The target is the spore cortex-lytic protein from Bacillota: MAQTGSLIVRVFASRAQLPIQGATVLVAQRDDQGRYQLLSALITDESGLAGPVSLPAPDVALSQNPGSPLPFSSYSLVVEHPGYQVAIFQDLQIFSGVETTQSVPLMPLSIPESDSPRQQITQVTPQPL

The starting nanobody, numbered sequentially along its chain, is: QVQLQESGGGLVQAGGSLRLSCTTSGFTFFGVISSWFRQAPGEEREFVGEIDDRSGSTRYADSVKGRFTISRDNAKNTFYLQMNSLKTEDTAVYYCARRYVGYSGGIYLELEFPWGQGTQVTVSS

Predicted structure:
């Protein structure tokens, strides 16, 4: 019998508080050997929302017994959008039958000092795509 | 869903060349490490080489240094293994792998992509 919780991720520009469409949301889980495995990849919509995604979580009945496993499963998120610093969230807790909304503010890679005259914005650029 | 797909394998004579491709469907990512592994029958999967997406740095297993070159085309979300001067010992199923490496706010994460099915390379004498 599979038990799951739901996750919705809301991505927005930290400074402007505006939703970010097209951001990539990676959902991962740490395996028994300590390695992170990619479980799902989502893209935010026009409202900056990705999901809902169903994620395994422990049965509520089992987690209420003495000596039972923890009542949640832990997941990690990576959220990325061109021009923004990557956001990493660790140990996000997902409970069976619960819909969790995780808000993710993204900070720009560089912020202009003034509107005019403008300095050329120099970003710490990853290797070419 | 994120998927890796290898292609370009086949039968080639020793001394020949092949170029393998690995395409990622679904998404384009920054900050990935793109790697090639191979597995001969009855053996464990063996590292061949990798390229760091951010720095462009490459590294290779000693057994293939000077003969194999990894490159990428980010516009096509594809990376390649150019194999020259092939030897019969290079016969294997070749797998591509990618992992996301992220560092932000003091948090470090390596996140592995699902494996593809591999592509067979056979080098005849």
């Amino acid at each position: 019998m599979a038990q799951t919780g739901s996750l919705i991720v809301r991505v927005f520009a930290s400074r402007a508080q505006l939703p970010i469409q097209g951001a990539t949301v990676l959902v991962a889980q740490r395996d028994d050997q300590g390695r992170y495995q990619l479980l799902s990849a989502l893209i935010t919509d026009e409202s900056g929302l990705a999901g809902p995604v169903s994620l395994p979580a422990p049965d509520v009945a089992l987690s209420q017994n003495p000596g039972s496993p923890l009542p949640f499963s832990s997941y990690s998120l990576v959220v990325e959008h061109p021009g923004y610093q990557v956001a990493i969230f660790q140990d996000l807790q997902i409970f069976s039958g619960v819909e969790t909304t995780q808000s993710v503010p993204l900070m720009p890679l560089s912020i202009p000092e003034s509107d005019s005259p403008r300095q050329q914005i120099t970003q710490v650029t990853p290797q070419p795509l | 869903q994120v998927q890796l797909q290898e292609s370009g394998g086949g039968l080639v004579q020793a001394g020949g060349s092949l170029r393998l491709s690995c395409t990622t469907s679904g998404f384009t990512f920054f900050g990935v490490i793109s790697s090639w592994f191979r597995q001969a029958p009855g053996e464990e999967r063996e590292f061949v080489g990798e390229i760091d997406d951010r720095s462009g740095s490459t590294r290779y297993a000693d057994s293939v240094k000077g003969r194999f070159t990894i490159s990428r085309d980010n516009a096509k979300n594809t990376f390649y293994l150019q194999m020259n001067s092939l030897k019969t010992e290079d016969t294997a199923v070749y797998y591509c792998a990618r992992r996301y490496v992220g560092y932000s706010g003091g948090i470090y994460l390596e996140l592995e992509f699902p494996w593809g099915q591999g592509t067979q390379v056979t080098v005849s004498s």

All structures and binding outcomes are predictions from modelled interfaces, not measurements.

The CDR3 mutation E112V is predicted to weaken binding, so the starting design remains the current lead. Binder E112 forms a salt bridge with target R35, a hydrogen bond with Q37 and backbone hydrogen bonds with Y36 and L38. Valine, in a different pose, only grazes Y36, which suggests that the glutamate helps align CDR3 with this target strand.

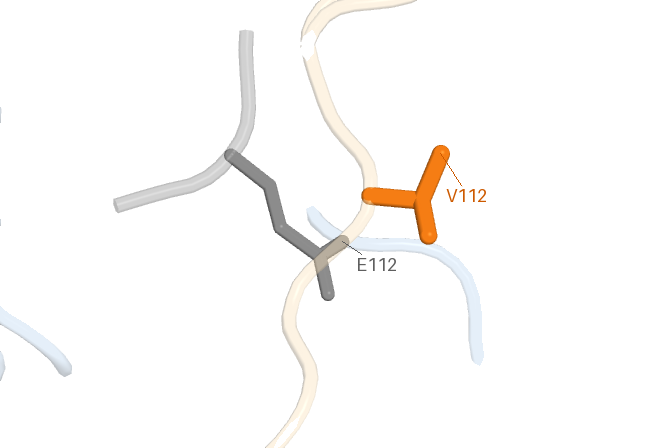
E112V with the old binder overlaid on the new pose, the old side chain gray and the new orange; target residues, otherwise blue, are too distant to appear. Each close-up shows one of several predicted models, with close polar atoms joined by dashes; the text follows the consensus of the predictions, so the two can differ.

Mutant Y103Q/Y108M/E112R ranks far lower and has no reliable pose. Neither binder tyrosine has a steady contact to lose. Charge reversal next to target R35 is therefore the likeliest cause, although it is not tested alone.

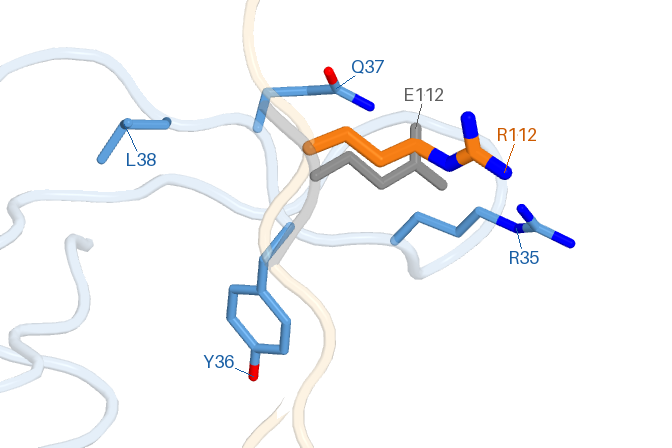
E112R with target R35, Y36, Q37 and L38.

Y108V leaves predicted binding about the same and is not retained. Neither side chain engages the target consistently, so the aromatic ring at this CDR3 position appears dispensable.

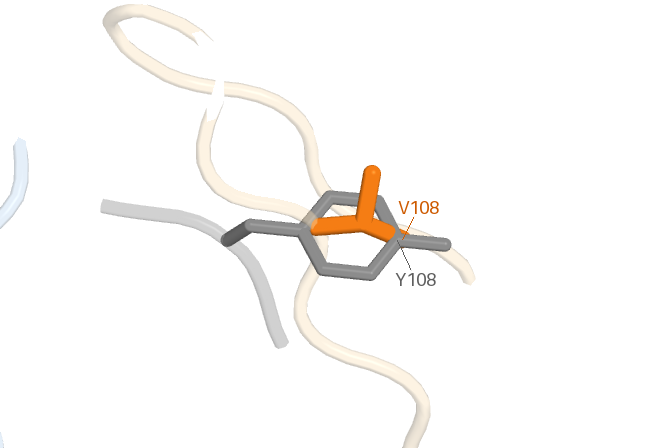
Y108V, with no target residue near enough to draw.

With L111W, predicted binding is much weaker. Binder L111 in CDR3 fits among target L26, A28, Y36 and L38, whereas the mutant cannot be placed with confidence. This hydrophobic hollow probably has too little room for an indole ring.

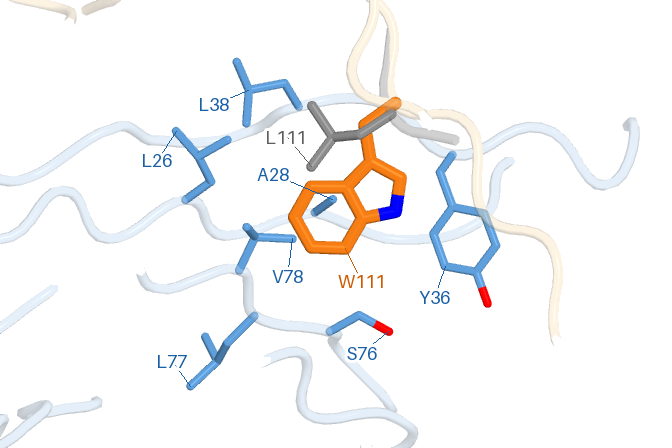
L111W with target L26, A28, Y36, L38 and V78.

R54S/S55K/P114E underperforms severely in silico and yields no dependable complex. The two CDR2 residues have no steady contacts in the current lead, while binder P114 rests on target L38. Replacing proline may loosen CDR3 and bring a charge against a nonpolar surface, but the mutations cannot be separated.

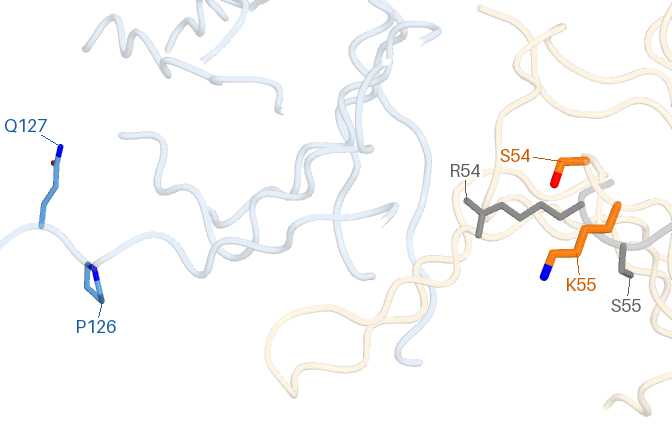
R54S and S55K with target P126 and Q127.

F30R/Y100W ranks higher and becomes the current lead. The pose shifts, and W100 in CDR3 keeps the tyrosine's contacts with target L26 and V78 while reaching V86 and hydrogen bonding to E80. In CDR1, R30 only brushes target E80, giving up the phenylalanine's backbone hydrogen bond to it and packing against E80 and P82. The gain plausibly comes from the indole, which offers a broad nonpolar face and a hydrogen bond donor, though both mutations arrive together.

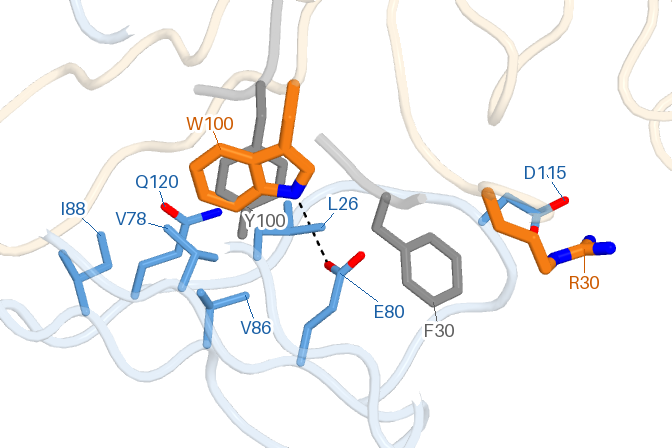
Y100W and F30R with target L26, V78, E80, V86 and I88.

G31N is predicted to strengthen binding and is carried forward. Where glycine has no steady contact, this CDR1 asparagine hydrogen bonds to target E80, and neighbouring binder R30 now lies against E80 and P82. The amide suits the carboxylate and may also settle the loop.

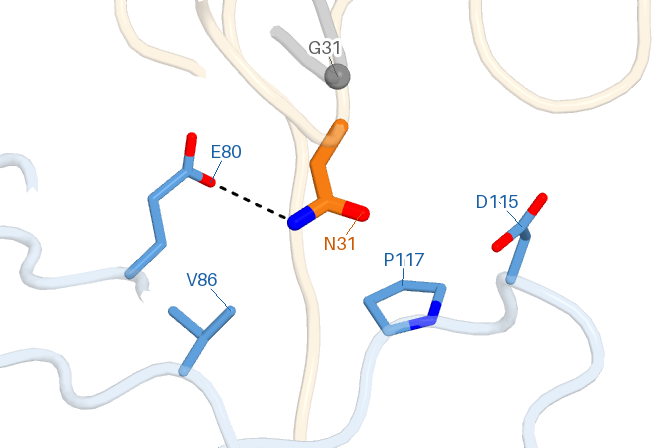
G31N with target E80, V86, D115 and P117.

F29R/R30Y/P114Y ranks far below the current lead, with no trustworthy pose. Before mutation, binder F29 covers target T24, L26 and A41, R30 contacts target E80 and P82 and forms a salt bridge with E113, and binder P114 skims target L38. Burying a charge at position 29 or losing the salt bridge could each contribute.

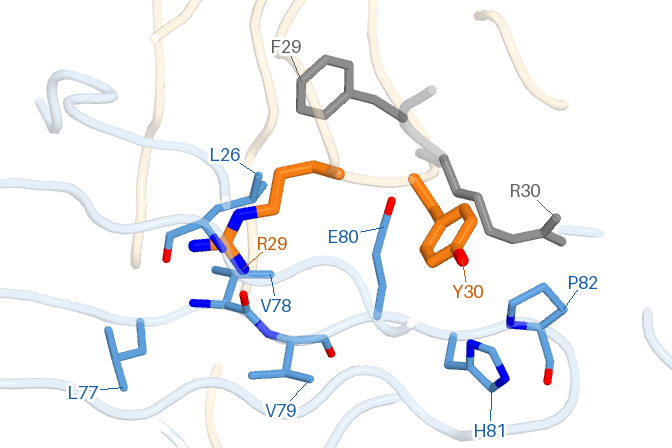
R30Y and F29R overlaid on the earlier design's pose, with target L26, V78, E80 and P82.

Predicted binding is weaker for R54K/L109V/E112T. Binder T112 preserves the backbone pairing but loses the bonds to target R35 and Q37. The shorter V109 still reaches target I88 but not Y36, and K54 drops faint contacts with target D115 and S116. Elsewhere, binder R30 trades target E80 for T24. Reduced contact with the target's R35–L38 strand is a reasonable explanation.

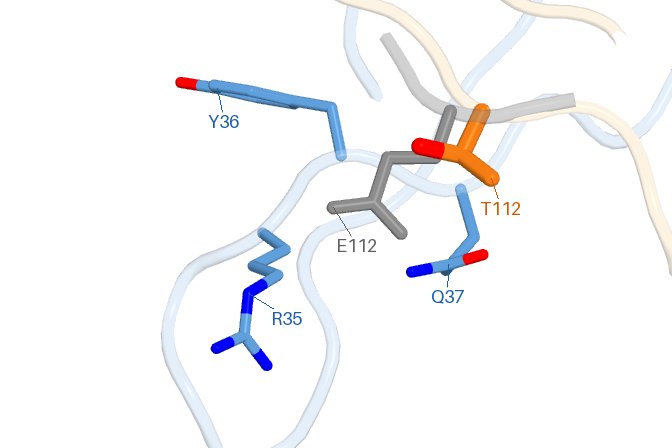
E112T with target R35, Y36 and Q37.

R30S/G102S/Y108F underperforms in silico. Binder S30 hydrogen bonds to target E80 but lacks the arginine's packing and its salt bridge to target E113. In CDR3, S102 gains a hydrogen bond to target Q119, and position 108 stays unengaged. The new bond apparently does not offset the loss of the long, charged side chain.

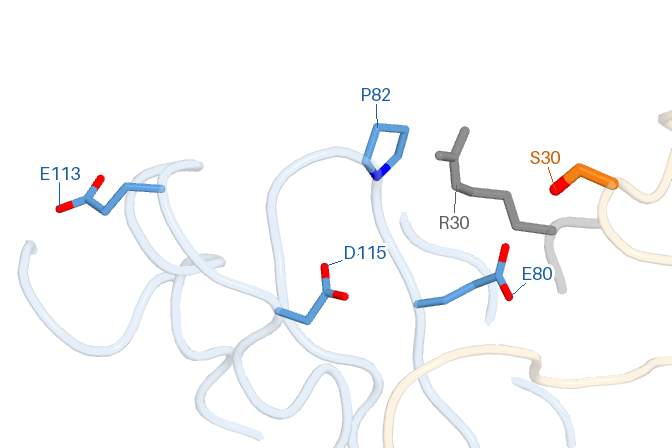
R30S with target E80, P82, E113 and D115.

The CDR3 mutant Y103W/S104L/F113L is predicted to weaken binding. Binder W103 loses the tyrosine's packing against target P117 and its backbone hydrogen bond to Q119, while L104 exchanges target Q119 for I88. Binder L113 still meets target L38, but framework V2 no longer does. Any of these changes could account for the decline.

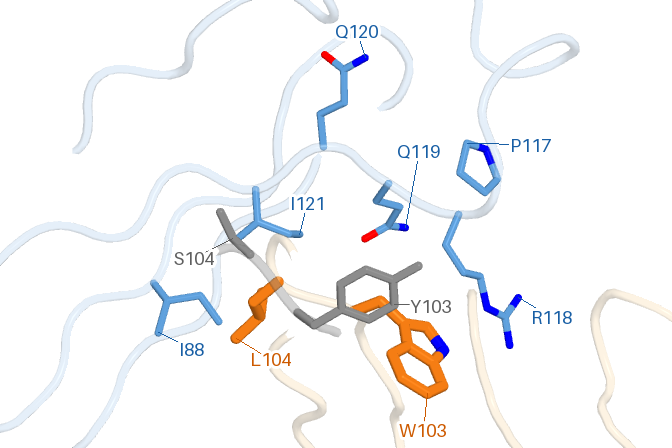
S104L and Y103W with target I88, P117, R118, Q119 and I121.

F27I/Y103R/L111I outperforms the current lead in silico and replaces it. Binder I111 retains target L26, A28, Y36 and V78 and adds L38, while I27 in CDR1 covers target A41, L42 and I43 as phenylalanine does. Binder R103 leaves target P117 and Q119 for glancing contact with V86 and I88. A better fit of isoleucine in the hydrophobic hollow is plausible, but no mutant isolates it.

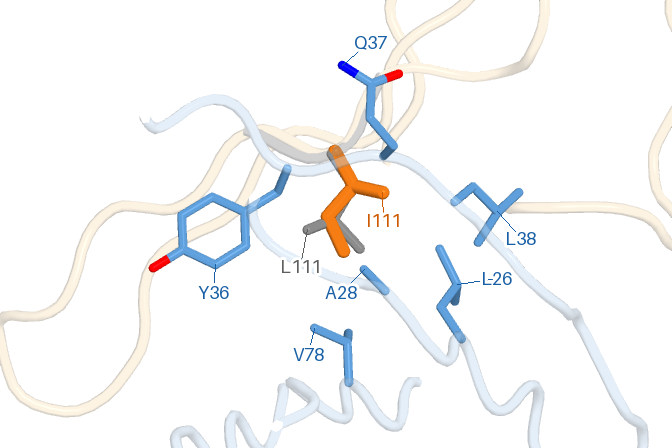
L111I with target L26, A28, Y36, L38 and V78.

T28L/S104A/E110I ranks about level, and the current lead stands. Binder position 28 hydrogen bonds to target T24 through its backbone with either side chain, and position 110 remains at the fringe of target Y36. Binder A104 moves from target V86 and I88 to Q119 and I121. New hydrogen bonds from binder N31 and V101 to Q119 may balance the lost contacts, including that between binder I111 and target L26.

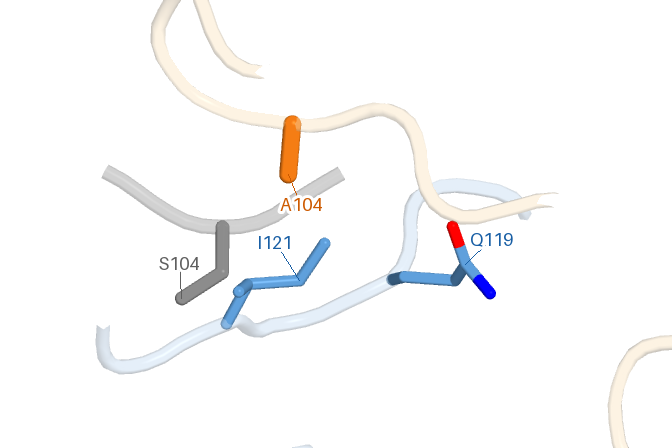
S104A with target Q119 and I121, the old binder overlaid on the new pose.

S104N makes no clear difference to predicted binding and is set aside. Although the pose shifts, asparagine preserves the serine's hydrogen bond to the backbone of target V86 and packs against that residue instead of I88. The two small polar side chains seem interchangeable here.

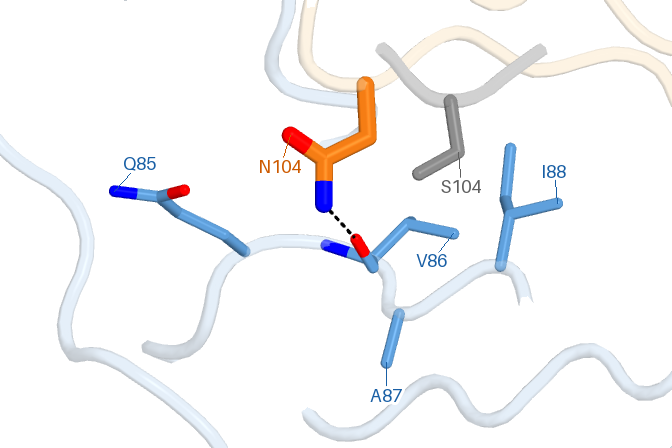
S104N with target Q85, V86, A87 and I88.

For R30I/W100K/E112L, predicted binding is far weaker. The pose moves and none of the new side chains holds a steady contact, while binder I27, N31 and I111 lose target L42, E80 and Y36, respectively. The damage probably reflects disrupting both the patch around target E80 and the pairing with the Y36–L38 strand.

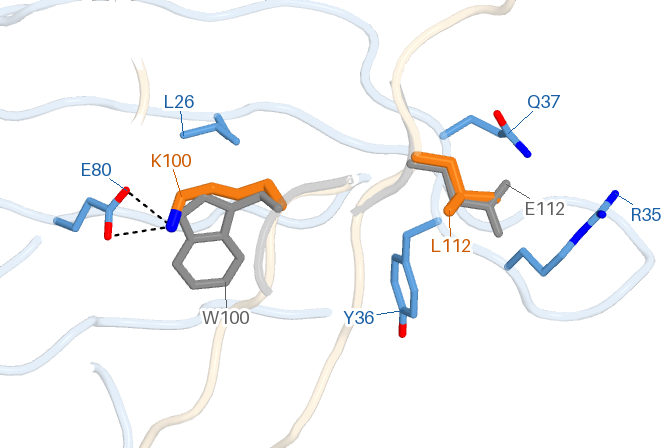
W100K and E112L with target L26, R35, Y36, Q37 and E80, the old binder overlaid on the new pose.

I27F/R30K/S104G performs comparably in silico and is not adopted. Binder F27 covers the same target residues as isoleucine. Binder K30 keeps the backbone hydrogen bond to target E80 and exchanges packing for a salt bridge with E113, while G104 lets go of target V86 and I88. New bonds to target Q119 and S116 may compensate for this and for binder I111 losing target L26 and V78.

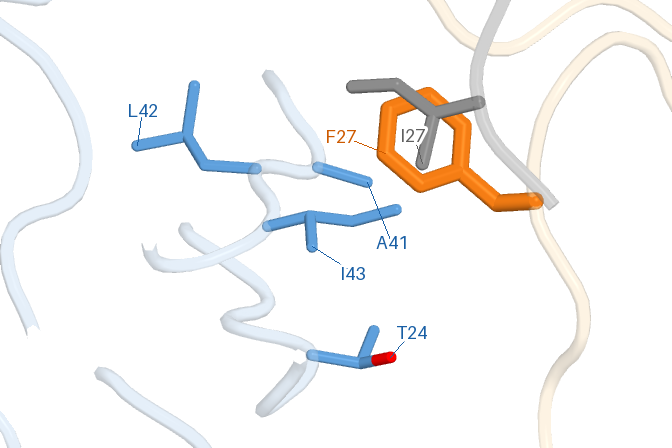
I27F with target T24, A41, L42 and I43.

W100L is predicted to weaken binding greatly. Leucine keeps only target L26, losing V78, V86 and the hydrogen bond to E80, and binder N31 also loses its bond to E80. As a single mutation, it shows the importance of the tryptophan, presumably because leucine can neither span the patch nor donate a side-chain hydrogen bond.

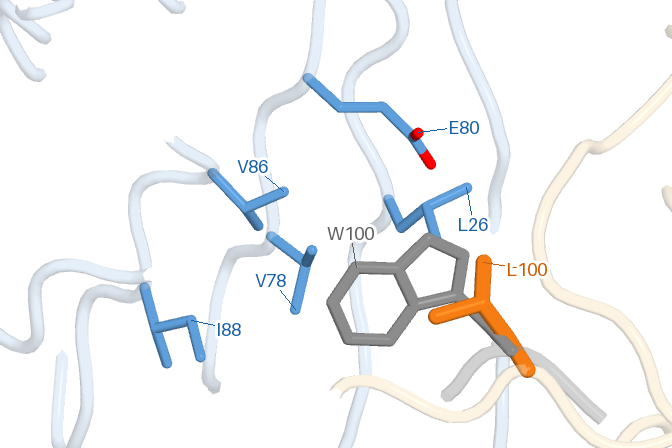
W100L with target L26, V78, E80, V86 and I88.

The best design overall carries F27I/F30R/G31N/Y100W/Y103R/L111I, ranks far higher than the start and has a confidently predicted interface: QVQLQESGGGLVQAGGSLRLSCTTSGITFRNVISSWFRQAPGEEREFVGEIDDRSGSTRYADSVKGRFTISRDNAKNTFYLQMNSLKTEDTAVYYCARRWVGRSGGIYLEIEFPWGQGTQVTVSS

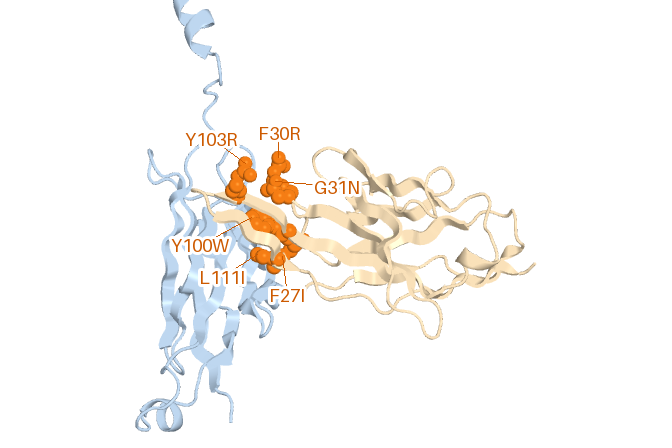
The final complex, with the target pale blue, the binder pale orange and side chains that differ from the start as orange spheres.

The predictions favor a binder that covers the target's hydrophobic strands and bonds to the polar groups on either side. In CDR3, this means tryptophan at 100 to span target L26, V78 and V86 and reach E80, isoleucine or leucine at 111 to fill the hollow, and glutamate at 112 to pair with the Y36–L38 strand. Binder L109 and F113 extend the nonpolar contact. In CDR1, the favored pattern is isoleucine or phenylalanine at 27, phenylalanine at 29, a long basic residue at 30 and asparagine at 31 facing target E80, although only the last is tested alone. Binder position 104 tolerates several small residues, and 108 does not need its ring.

The predictions disfavor tryptophan at 111, leucine at 100 and replacement of the glutamate at 112. Combined mutants also argue, less directly, against placing charges at binder positions 29, 100 and 114, which face nonpolar parts of the target.